# Designing a nanobody against Escherichia coli lysozyme

The target was a lysozyme from Escherichia coli, possibly a single domain of the full protein. The nanobody's site on it spanned several helices and neighbouring loops.

Target sequence: ATKYKVHTDIAGVSTVCEGITGPDVIKGKTYTRSECDALLAKHIQVAKRVVDSKIKVAVPDTFRASMYSFTFNVGGGAYSGSTMLKLTNQGRLREACEQLYRWTYYR

Starting nanobody: QVQLQESGGGLVQPGGSLRLSCAASGFIASIILMRWYRQAPGEEREFVAFIRVFNGITNYADSVKGRFTISRDNGKNTLYLQMNSLKPEDTAVYFCVAILVSATSSWGQGTQVTVSS

Co-folded model of the target and the binder:
């Protein structure tokens, strides 16, 4: 079975699994696939909690899922300060979606 | 729903190269990261590489590091695996996998890579 070791990026940030950082990362620990999946699920839930706390209007489920995906990838701080969130809370959902149009880094 | 279609597998001699492709369609905005897995006959599926879709962070299994490169085409919703310096031990069915915001995964059907003289 595949084992996942903590590594340090060029900036000195301890990273494991699929790019997990922060206090959950224990330097020197070797992680199993199951442990990596649990961390992934935990970090998805953090992203969901941030999105749900910041959206102040009713939005379609598919729109909300897109915000979760964006927030997981860019982080809660980036989402909270985004034009995407501002537009969302003004009810301008189509314009907010245009911020996600590209599949690459800024959906 | 997200659909994945792999291509680019085949028969290649040791030391050769192949590039696998994975075309994503459907609700691609729900994808949070993508992986390549492989499975040789009689063995468990093995992680090969991942990429996060928005910031491009990647990593690789030790067995392929330095030889394989995961990448994406920004305009075509396509994931790639460039495989260089191929060895017989790389023989496997290679699967493209998308991890969705629902914490579930969507899998392609796989593409066979055979490394043999």
């Amino acid at each position: 079975a595949t084992k996942y070791k903590v590594h340090t990026d060029i900036a000195g940030v301890s990273t494991v699994c699929e790019g997990i950082t922060g206090p959950d990362v224990i330097k020197g620990k070797t992680y199993t696939r199951s442990e990596c999946d649990a961390l992934l699920a935990k970090h998805i839930q953090v992203a969901k909690r941030v999105v749900d706390s910041k959206i102040k209007v009713a939005v379609p489920d598919t729109f909300r899922a897109s915000m979760y995906s964006f927030t997981f990838n860019v982080g809660g701080g980036a989402y909270s300060g985004s034009t995407m969130l501002k537009l969302t809370n003004q009810g301008r959902l189509r314009e907010a979606c245009e911020q996600l149009y590209r599949w690459t880094y800024y959906r | 729903q997200v659909q994945l279609q792999e291509s680019g597998g085949g028969l290649v001699q040791p030391g050769g190269s192949l590039r696998l492709s994975c075309a994503a369609s459907g609700f691609i905005a729900s994808i949070i990261l993508m992986r390549w897995y492989r499975q040789a006959p009689g063995e468990e599926r093995e992680f090969v590489a991942f990429i996060r879709v928005f910031n491009g962070i990647t990593n690789y299994a030790d067995s392929v590091k330095g030889r394989f490169t995961i990448s994406r085409d920004n305009g075509k919703n396509t994931l790639y695996l460039q495989m260089n310096s191929l060895k017989p031990e790389d023989t496997a069915v290679y699967f493209c996998v998308a991890i969705l915001v629902s914490a579930t995964s969507s899998w392609g059907q796989g593409t066979q890579v055979t490394v043999s003289s």

Structures and binding effects alike were computed, and none has been tested experimentally. Numbering runs sequentially along each chain rather than following an antibody scheme. Each step mutated the best design so far and was compared with it, and mutations were kept only where stated.

## Step 1: Phe54His + Asn55Ser

This CDR2 pair was predicted to strengthen binding and was kept. Phe54 had packed against target Ser69, Phe70, Asn73, Leu100 and Thr104. His54 preserved most of that packing, reached target Trp103 and hydrogen-bonded to target Ser69 and Thr104. Position 55 traded a hydrogen bond to the target's Asn73 backbone for a backbone bond with its Arg107. A polar ring plausibly suited this partly polar pocket, though neither mutation was tested alone.

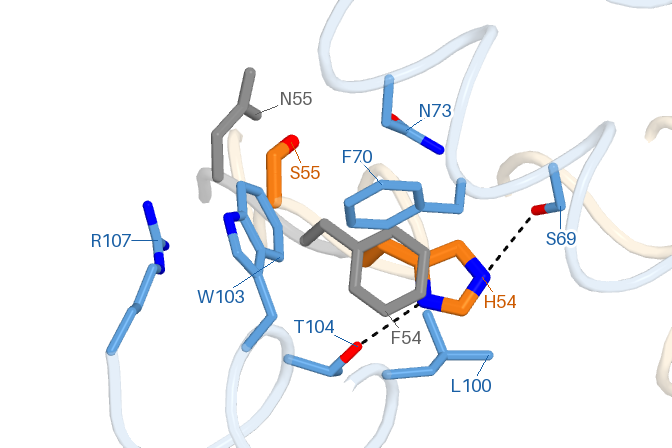
Phe54His + Asn55Ser near target Ser69, Thr104 and Arg107, with old side chains gray, new ones orange and target residues blue. Here and below, any dashes link polar atoms that lie close in one sampled model; the discussion ignores those that don't recur across predictions.

## Step 2: Phe50Arg

The modelled interaction got much weaker. Phe50, in CDR2, had rested against target Glu18. Arginine kept that contact, added target Gly19 and hydrogen-bonded to the target's Cys17 backbone, but formed no salt bridge. Meanwhile, nanobody Arg52 lost its bond to the target's Glu18 backbone and its packing on target Phe72 and Asn73, suggesting that the new arginine disturbed it.

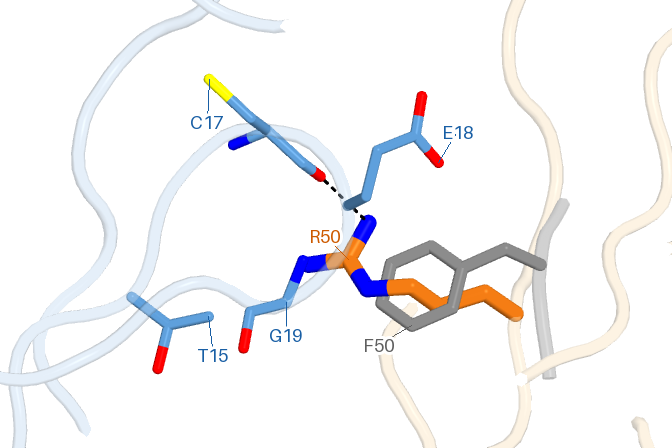
Phe50Arg beside target Cys17, Glu18 and Gly19.

## Step 3: Phe27Arg

Predicted binding was essentially unchanged. In CDR1, Phe27 had lain against target Asp61, Thr62 and Ala65, whereas arginine found no lasting partner. Framework Glu44 gained a hydrogen bond to the target's Ala1 backbone. The ring's packing appeared dispensable.

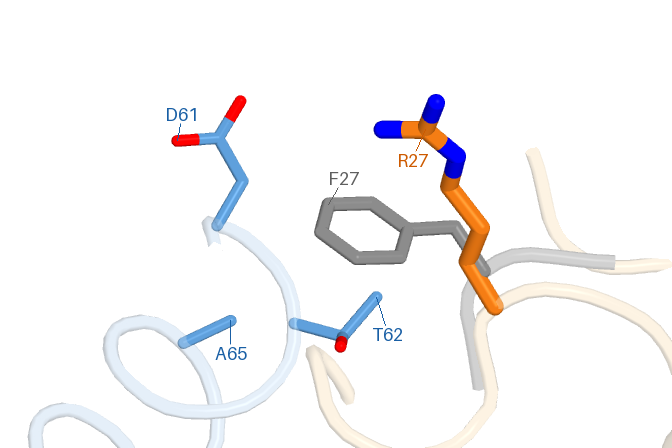
Phe27Arg with target Asp61, Thr62 and Ala65.

## Step 4: Phe27Arg + Leu33Phe

Together, these CDR1 mutations came out far behind in the prediction. Arg27 retained only target Thr62, while Phe33 added target Leu40 to leucine's contact with target Glu18. In CDR2, Arg52 lost packing on target Asn73, and His54 on target Ser69 and Leu100. Since Phe27Arg alone had been neutral, the larger ring at 33 was the likely problem.

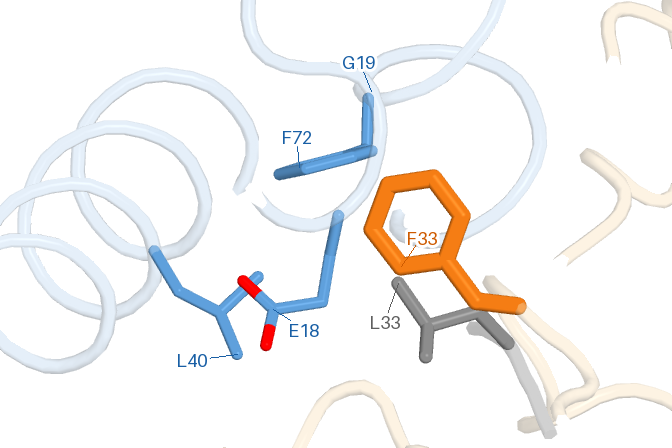
Leu33Phe among target Glu18, Leu40 and Phe72.

## Step 5: Arg35Gly + Phe50Trp

This design was predicted to bind worse. Glycine removed the salt bridges from CDR1's Arg35 to target Glu18 and Asp37, along with a potentially repulsive approach to target Arg33. Trp50 still touched target Glu18, reached Gly19 and hydrogen-bonded to the Cys17 backbone. Either mutation could have caused the decline.

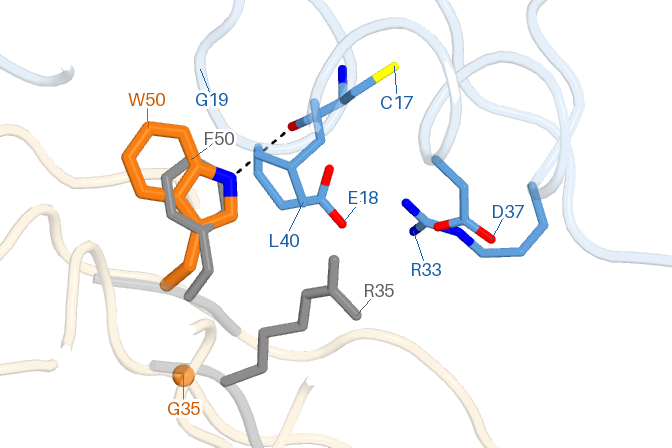
Arg35Gly + Phe50Trp near target Cys17, Glu18, Arg33 and Asp37.

## Step 6: Ile31Gln

The design ranked about the same in the prediction. Both residues at this CDR1 position hydrogen-bonded to target Ser69 through their backbone, so the side chain probably contributed little.

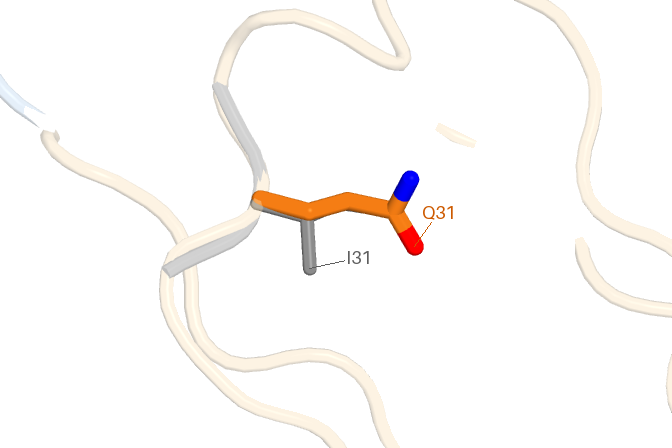
Ile31Gln, with no target residue close enough to be drawn.

## Step 7: Ile32Phe + Leu33Tyr

Predicted binding weakened sharply. In CDR1, Ile32 had nestled against target Ile44, Ser69 and Phe72, and Leu33 against target Glu18. The mutant could not be placed reliably on the target, so its contacts were unknown. Two adjacent aromatic rings may have been too bulky.

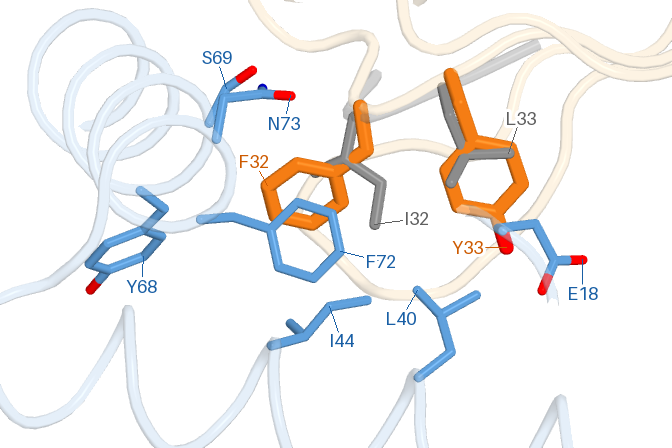
Ile32Phe + Leu33Tyr with target Glu18, Ile44, Ser69 and Phe72.

## Step 8: Phe27Leu + Arg35Gly

The prediction put this pair far behind. Leu27 only grazed target Thr62, and Gly35 again gave up both salt bridges. Nanobody Arg52 and Ser55 also lost contacts. Position 27 had tolerated arginine, which cast suspicion on the flexible glycine without isolating it.

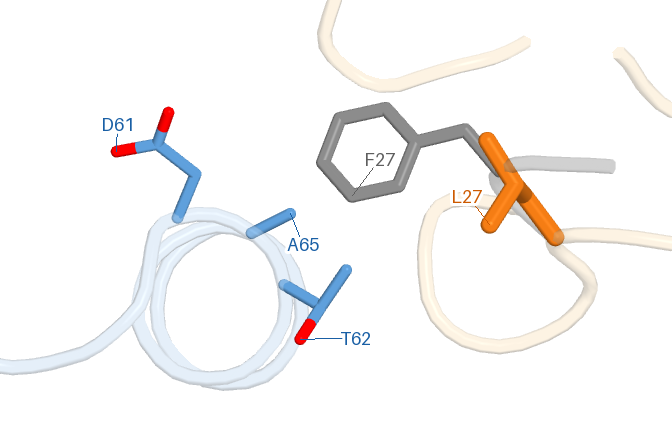
Phe27Leu beside target Asp61, Thr62 and Ala65.

## Step 9: Ile32Val

This mutation was predicted to bind better and joined the best design so far. Valine, one carbon smaller, gave up target Ile44 but still packed on target Ser69 and Phe72 and gained a backbone hydrogen bond to target Asn73. Neighbouring Leu33 picked up target Leu40 and Phe72, although Ser55 lost its bond to target Arg107. The smaller side chain may have let CDR1 settle closer.

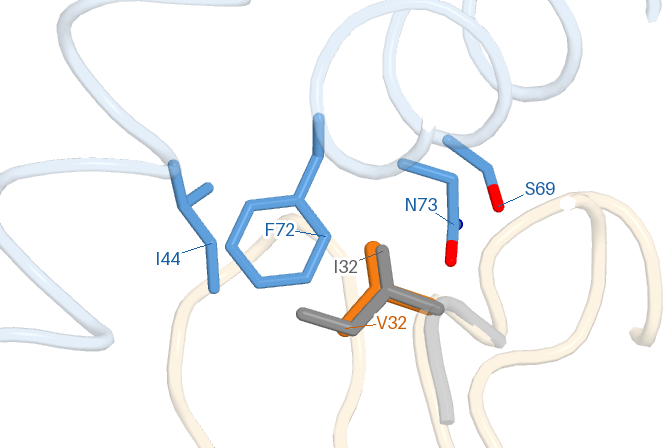
Ile32Val among target Ile44, Ser69, Phe72 and Asn73.

## Step 10: Val53Thr + Ile99Val

The modelled interaction got stronger, and both mutations were carried forward. In CDR2, Val53 had only brushed target Asn73 and Thr104, whereas Thr53 made a backbone hydrogen bond to that asparagine. Nanobody Ser55 bonded to it too, and Ala29 gained packing on target Thr62. In CDR3, shortening residue 99 exchanged packing on target Leu40 for a faint touch on Ile44. The added hydrogen bonds offered a plausible explanation, but the credit could not be divided.

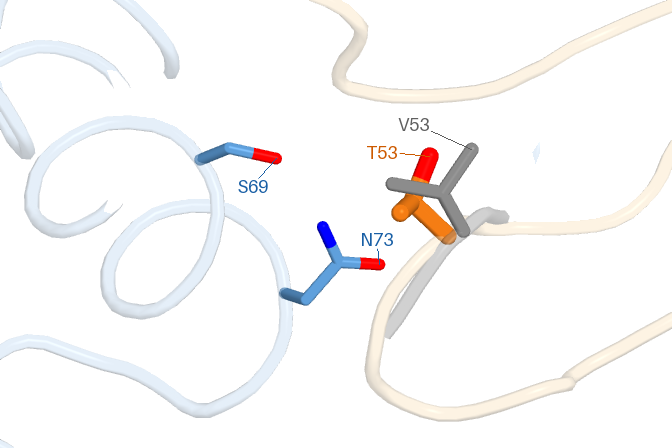
Val53Thr near target Ser69 and Asn73.

## Step 11: Ser55Asn + Val101Trp

These mutations were predicted to weaken binding greatly. Asn55 lost serine's hydrogen bond to target Asn73. In CDR3, Val101 had packed on target Tyr68 and Ser69 and made a backbone bond with target Lys48; tryptophan kept only Tyr68 and added Ala65. Nanobody Arg52 and His54 also lost some packing, as though the large ring had shifted the interface, although Asn55 could have contributed.

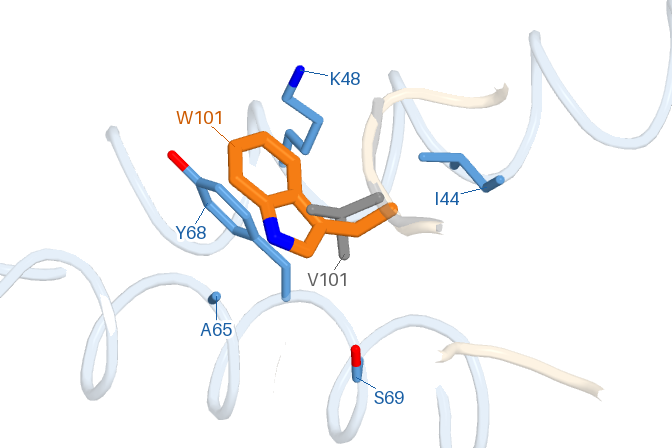
Val101Trp with target Lys48, Ala65, Tyr68 and Ser69.

## Step 12: Ile31Tyr + Phe50Ile

The pair ranked far lower in the prediction. Tyr31 preserved the backbone bond to target Ser69, and Ile50 still touched target Glu18. Nanobody Phe27 and Ala29 lost packing around target Asp61 to Ala65, while other contacts formed nearby. Given the earlier tolerance at 31, losing Phe50 seemed the likelier cause.

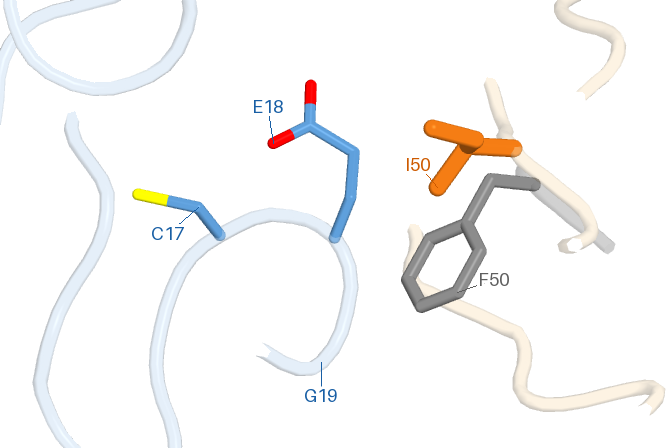
Phe50Ile beside target Cys17, Glu18 and Gly19.

## Step 13: Phe50His

Histidine came out behind in the prediction. It packed on target Glu18 as phenylalanine had, but nanobody Arg52 lost its packing on target Gly19, and Phe27 on target Asp61. A smaller, more polar ring perhaps supported this region less well.

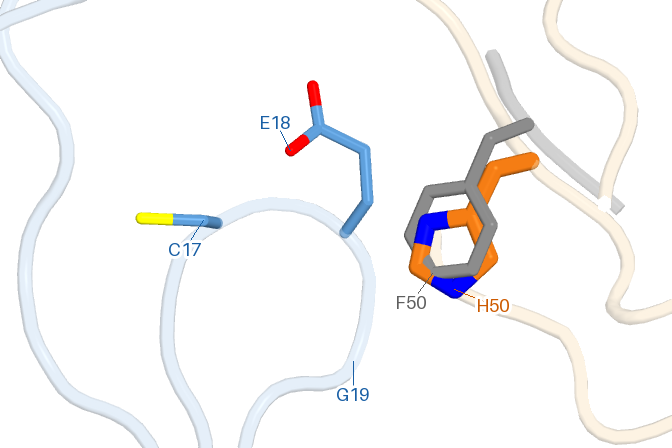
Phe50His next to target Cys17, Glu18 and Gly19.

## Step 14: Ser30Tyr + Phe50Val

This combination was predicted to bind much worse. In CDR1, Ser30 had scarcely reached target Ala65. Tyrosine packed on both Ala65 and Thr62, apparently displacing nanobody Phe27 from its patch. Val50 kept the contact with target Glu18 but lacked the ring's broad surface. Either change might have been responsible.

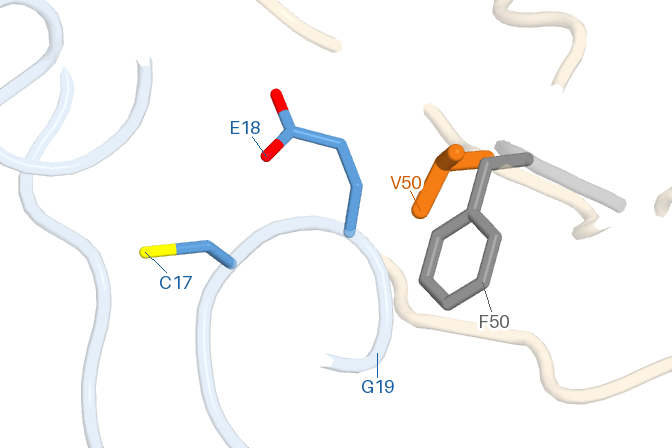
Phe50Val with target Cys17, Glu18 and Gly19.

## Step 15: Leu33Lys + Val99Leu

The modelled interaction became far weaker. Lys33 replaced leucine's packing on target Glu18 and Phe72 with a hydrogen bond to the Glu18 backbone, and Leu99 packed on target Leu40 and Ile44. Nanobody Arg52 lost its own bond to that backbone, and Arg35 its salt bridge to target Asp37. Lysine may have competed with the nearby arginines, though it was not tested alone.

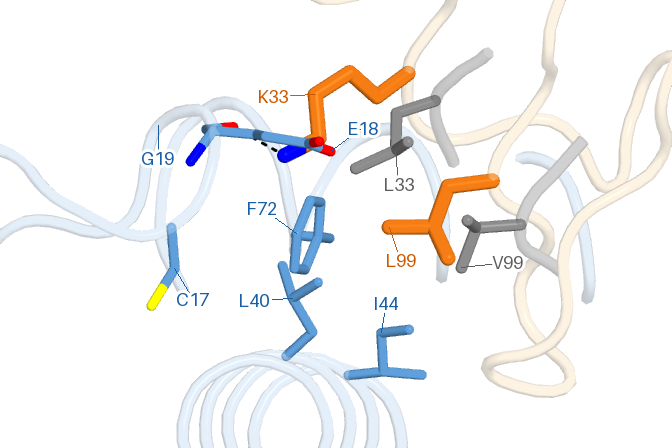
Leu33Lys + Val99Leu near target Glu18, Leu40, Ile44 and Phe72.

## Step 16: Val101Tyr

Tyrosine was predicted to weaken binding severely. It packed on target Lys48, Ala65 and Tyr68 but lost valine's backbone bond to Lys48 and its contact with Ser69. Nanobody Ser55 also lost its bond to target Asn73. This echoed the tryptophan result and suggested too little room for a large ring.

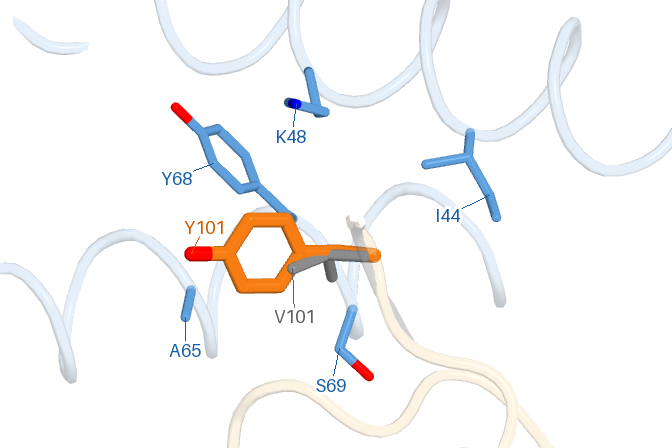
Val101Tyr among target Lys48, Ala65, Tyr68 and Ser69.

## Step 17: Leu33Ile + Phe50Met

The design fell far behind in the prediction. Ile33 kept target Glu18 and Phe72 and added Leu40, while Met50 still met target Glu18. The contacts did not explain the drop.

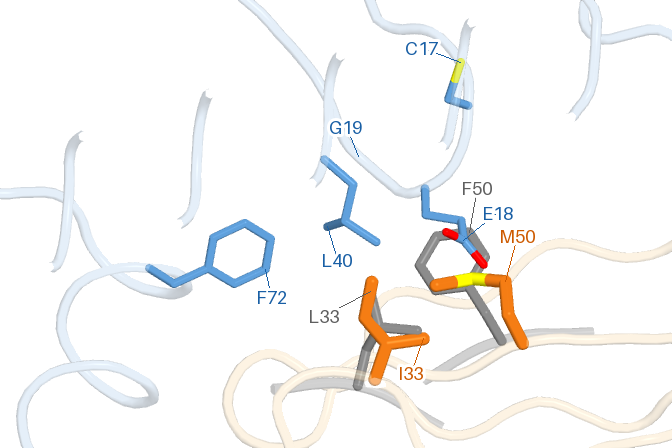
Leu33Ile + Phe50Met near target Glu18, Leu40 and Phe72.

## Step 18: Arg35Asn + Ser102Thr

Predicted binding hardly changed. Asn35 surrendered both salt bridges and only skimmed target Glu18. In CDR3, Thr102 touched target Lys48 as lightly as serine had. Relief from repulsion by target Arg33 may have offset the lost bridges, which implied that the earlier glycine results reflected more than lost charge.

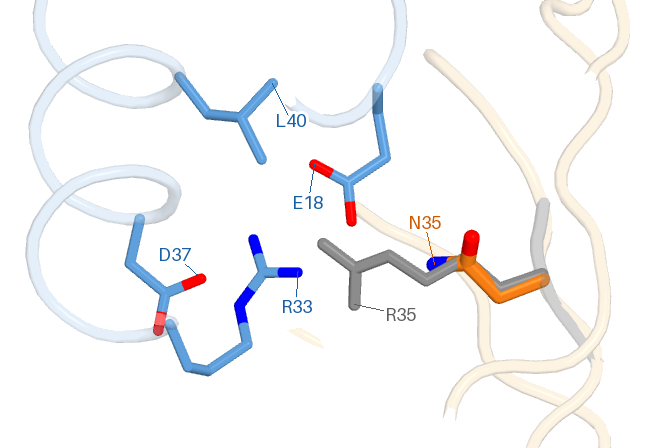
Arg35Asn beside target Glu18, Arg33 and Asp37.

## Step 19: His54Trp

This mutation ranked much lower in the prediction. Tryptophan still packed on target Phe70, Asn73 and Leu100, but hydrogen-bonded to target Ser69 instead of Thr104. Nanobody Ser55 lost its bond to target Asn73, and framework Asn74 its packing on target Tyr105. The double ring was probably too large for the pocket.

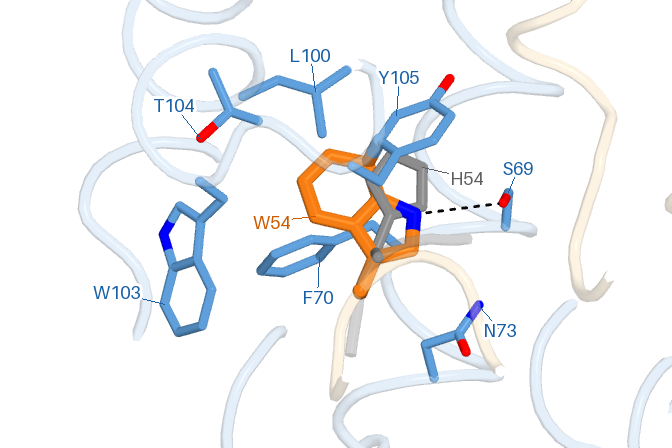
His54Trp among target Ser69, Phe70, Asn73, Leu100 and Thr104.

## The best design and what the target wants

The best design came from step 10 and carried Ile32Val + Val53Thr + Phe54His + Asn55Ser + Ile99Val. It was predicted to bind far better than the starting nanobody, with a confidently modelled interface.

Final nanobody: QVQLQESGGGLVQPGGSLRLSCAASGFIASIVLMRWYRQAPGEEREFVAFIRTHSGITNYADSVKGRFTISRDNGKNTLYLQMNSLKPEDTAVYFCVAVLVSATSSWGQGTQVTVSS

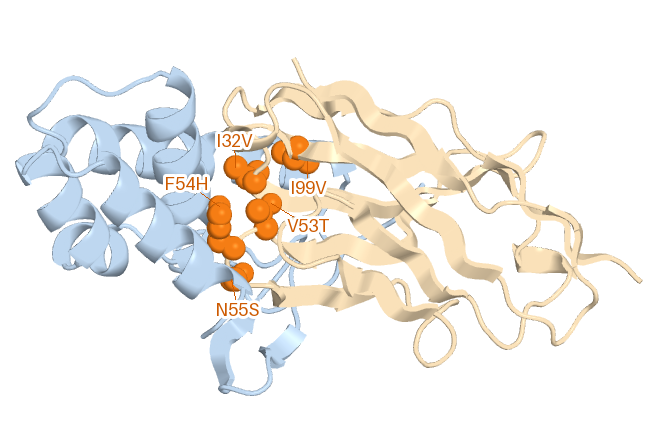
The final complex, with the target pale blue, the nanobody pale orange and side chains that differ from the start as orange spheres.

The predictions favored compact side chains against the target helix bearing Ser69, Phe72 and Asn73. On the nanobody, that meant valine at 32 and 101, histidine at 54 bonding to target Thr104, and small polar residues at 53 and 55 engaging target Asn73. The support for Thr53, Ser55 and Val99 came only from paired mutations.

Around target Glu18, the predictions favored keeping nanobody Leu33 and Phe50, beside an Arg52 that hydrogen-bonded to the target's backbone. Every design altering 33 or 50 fell behind, although only arginine and histidine at 50 were tested singly. Nanobody positions 27, 31 and 35 each tolerated a polar replacement.

The changes to avoid, on these predictions, were large aromatics at 32, 33 or 101, tryptophan at 54, extra positive charge at 33 or 50, and possibly glycine at 35. A new contact was seldom worth having when neighbouring residues lost theirs.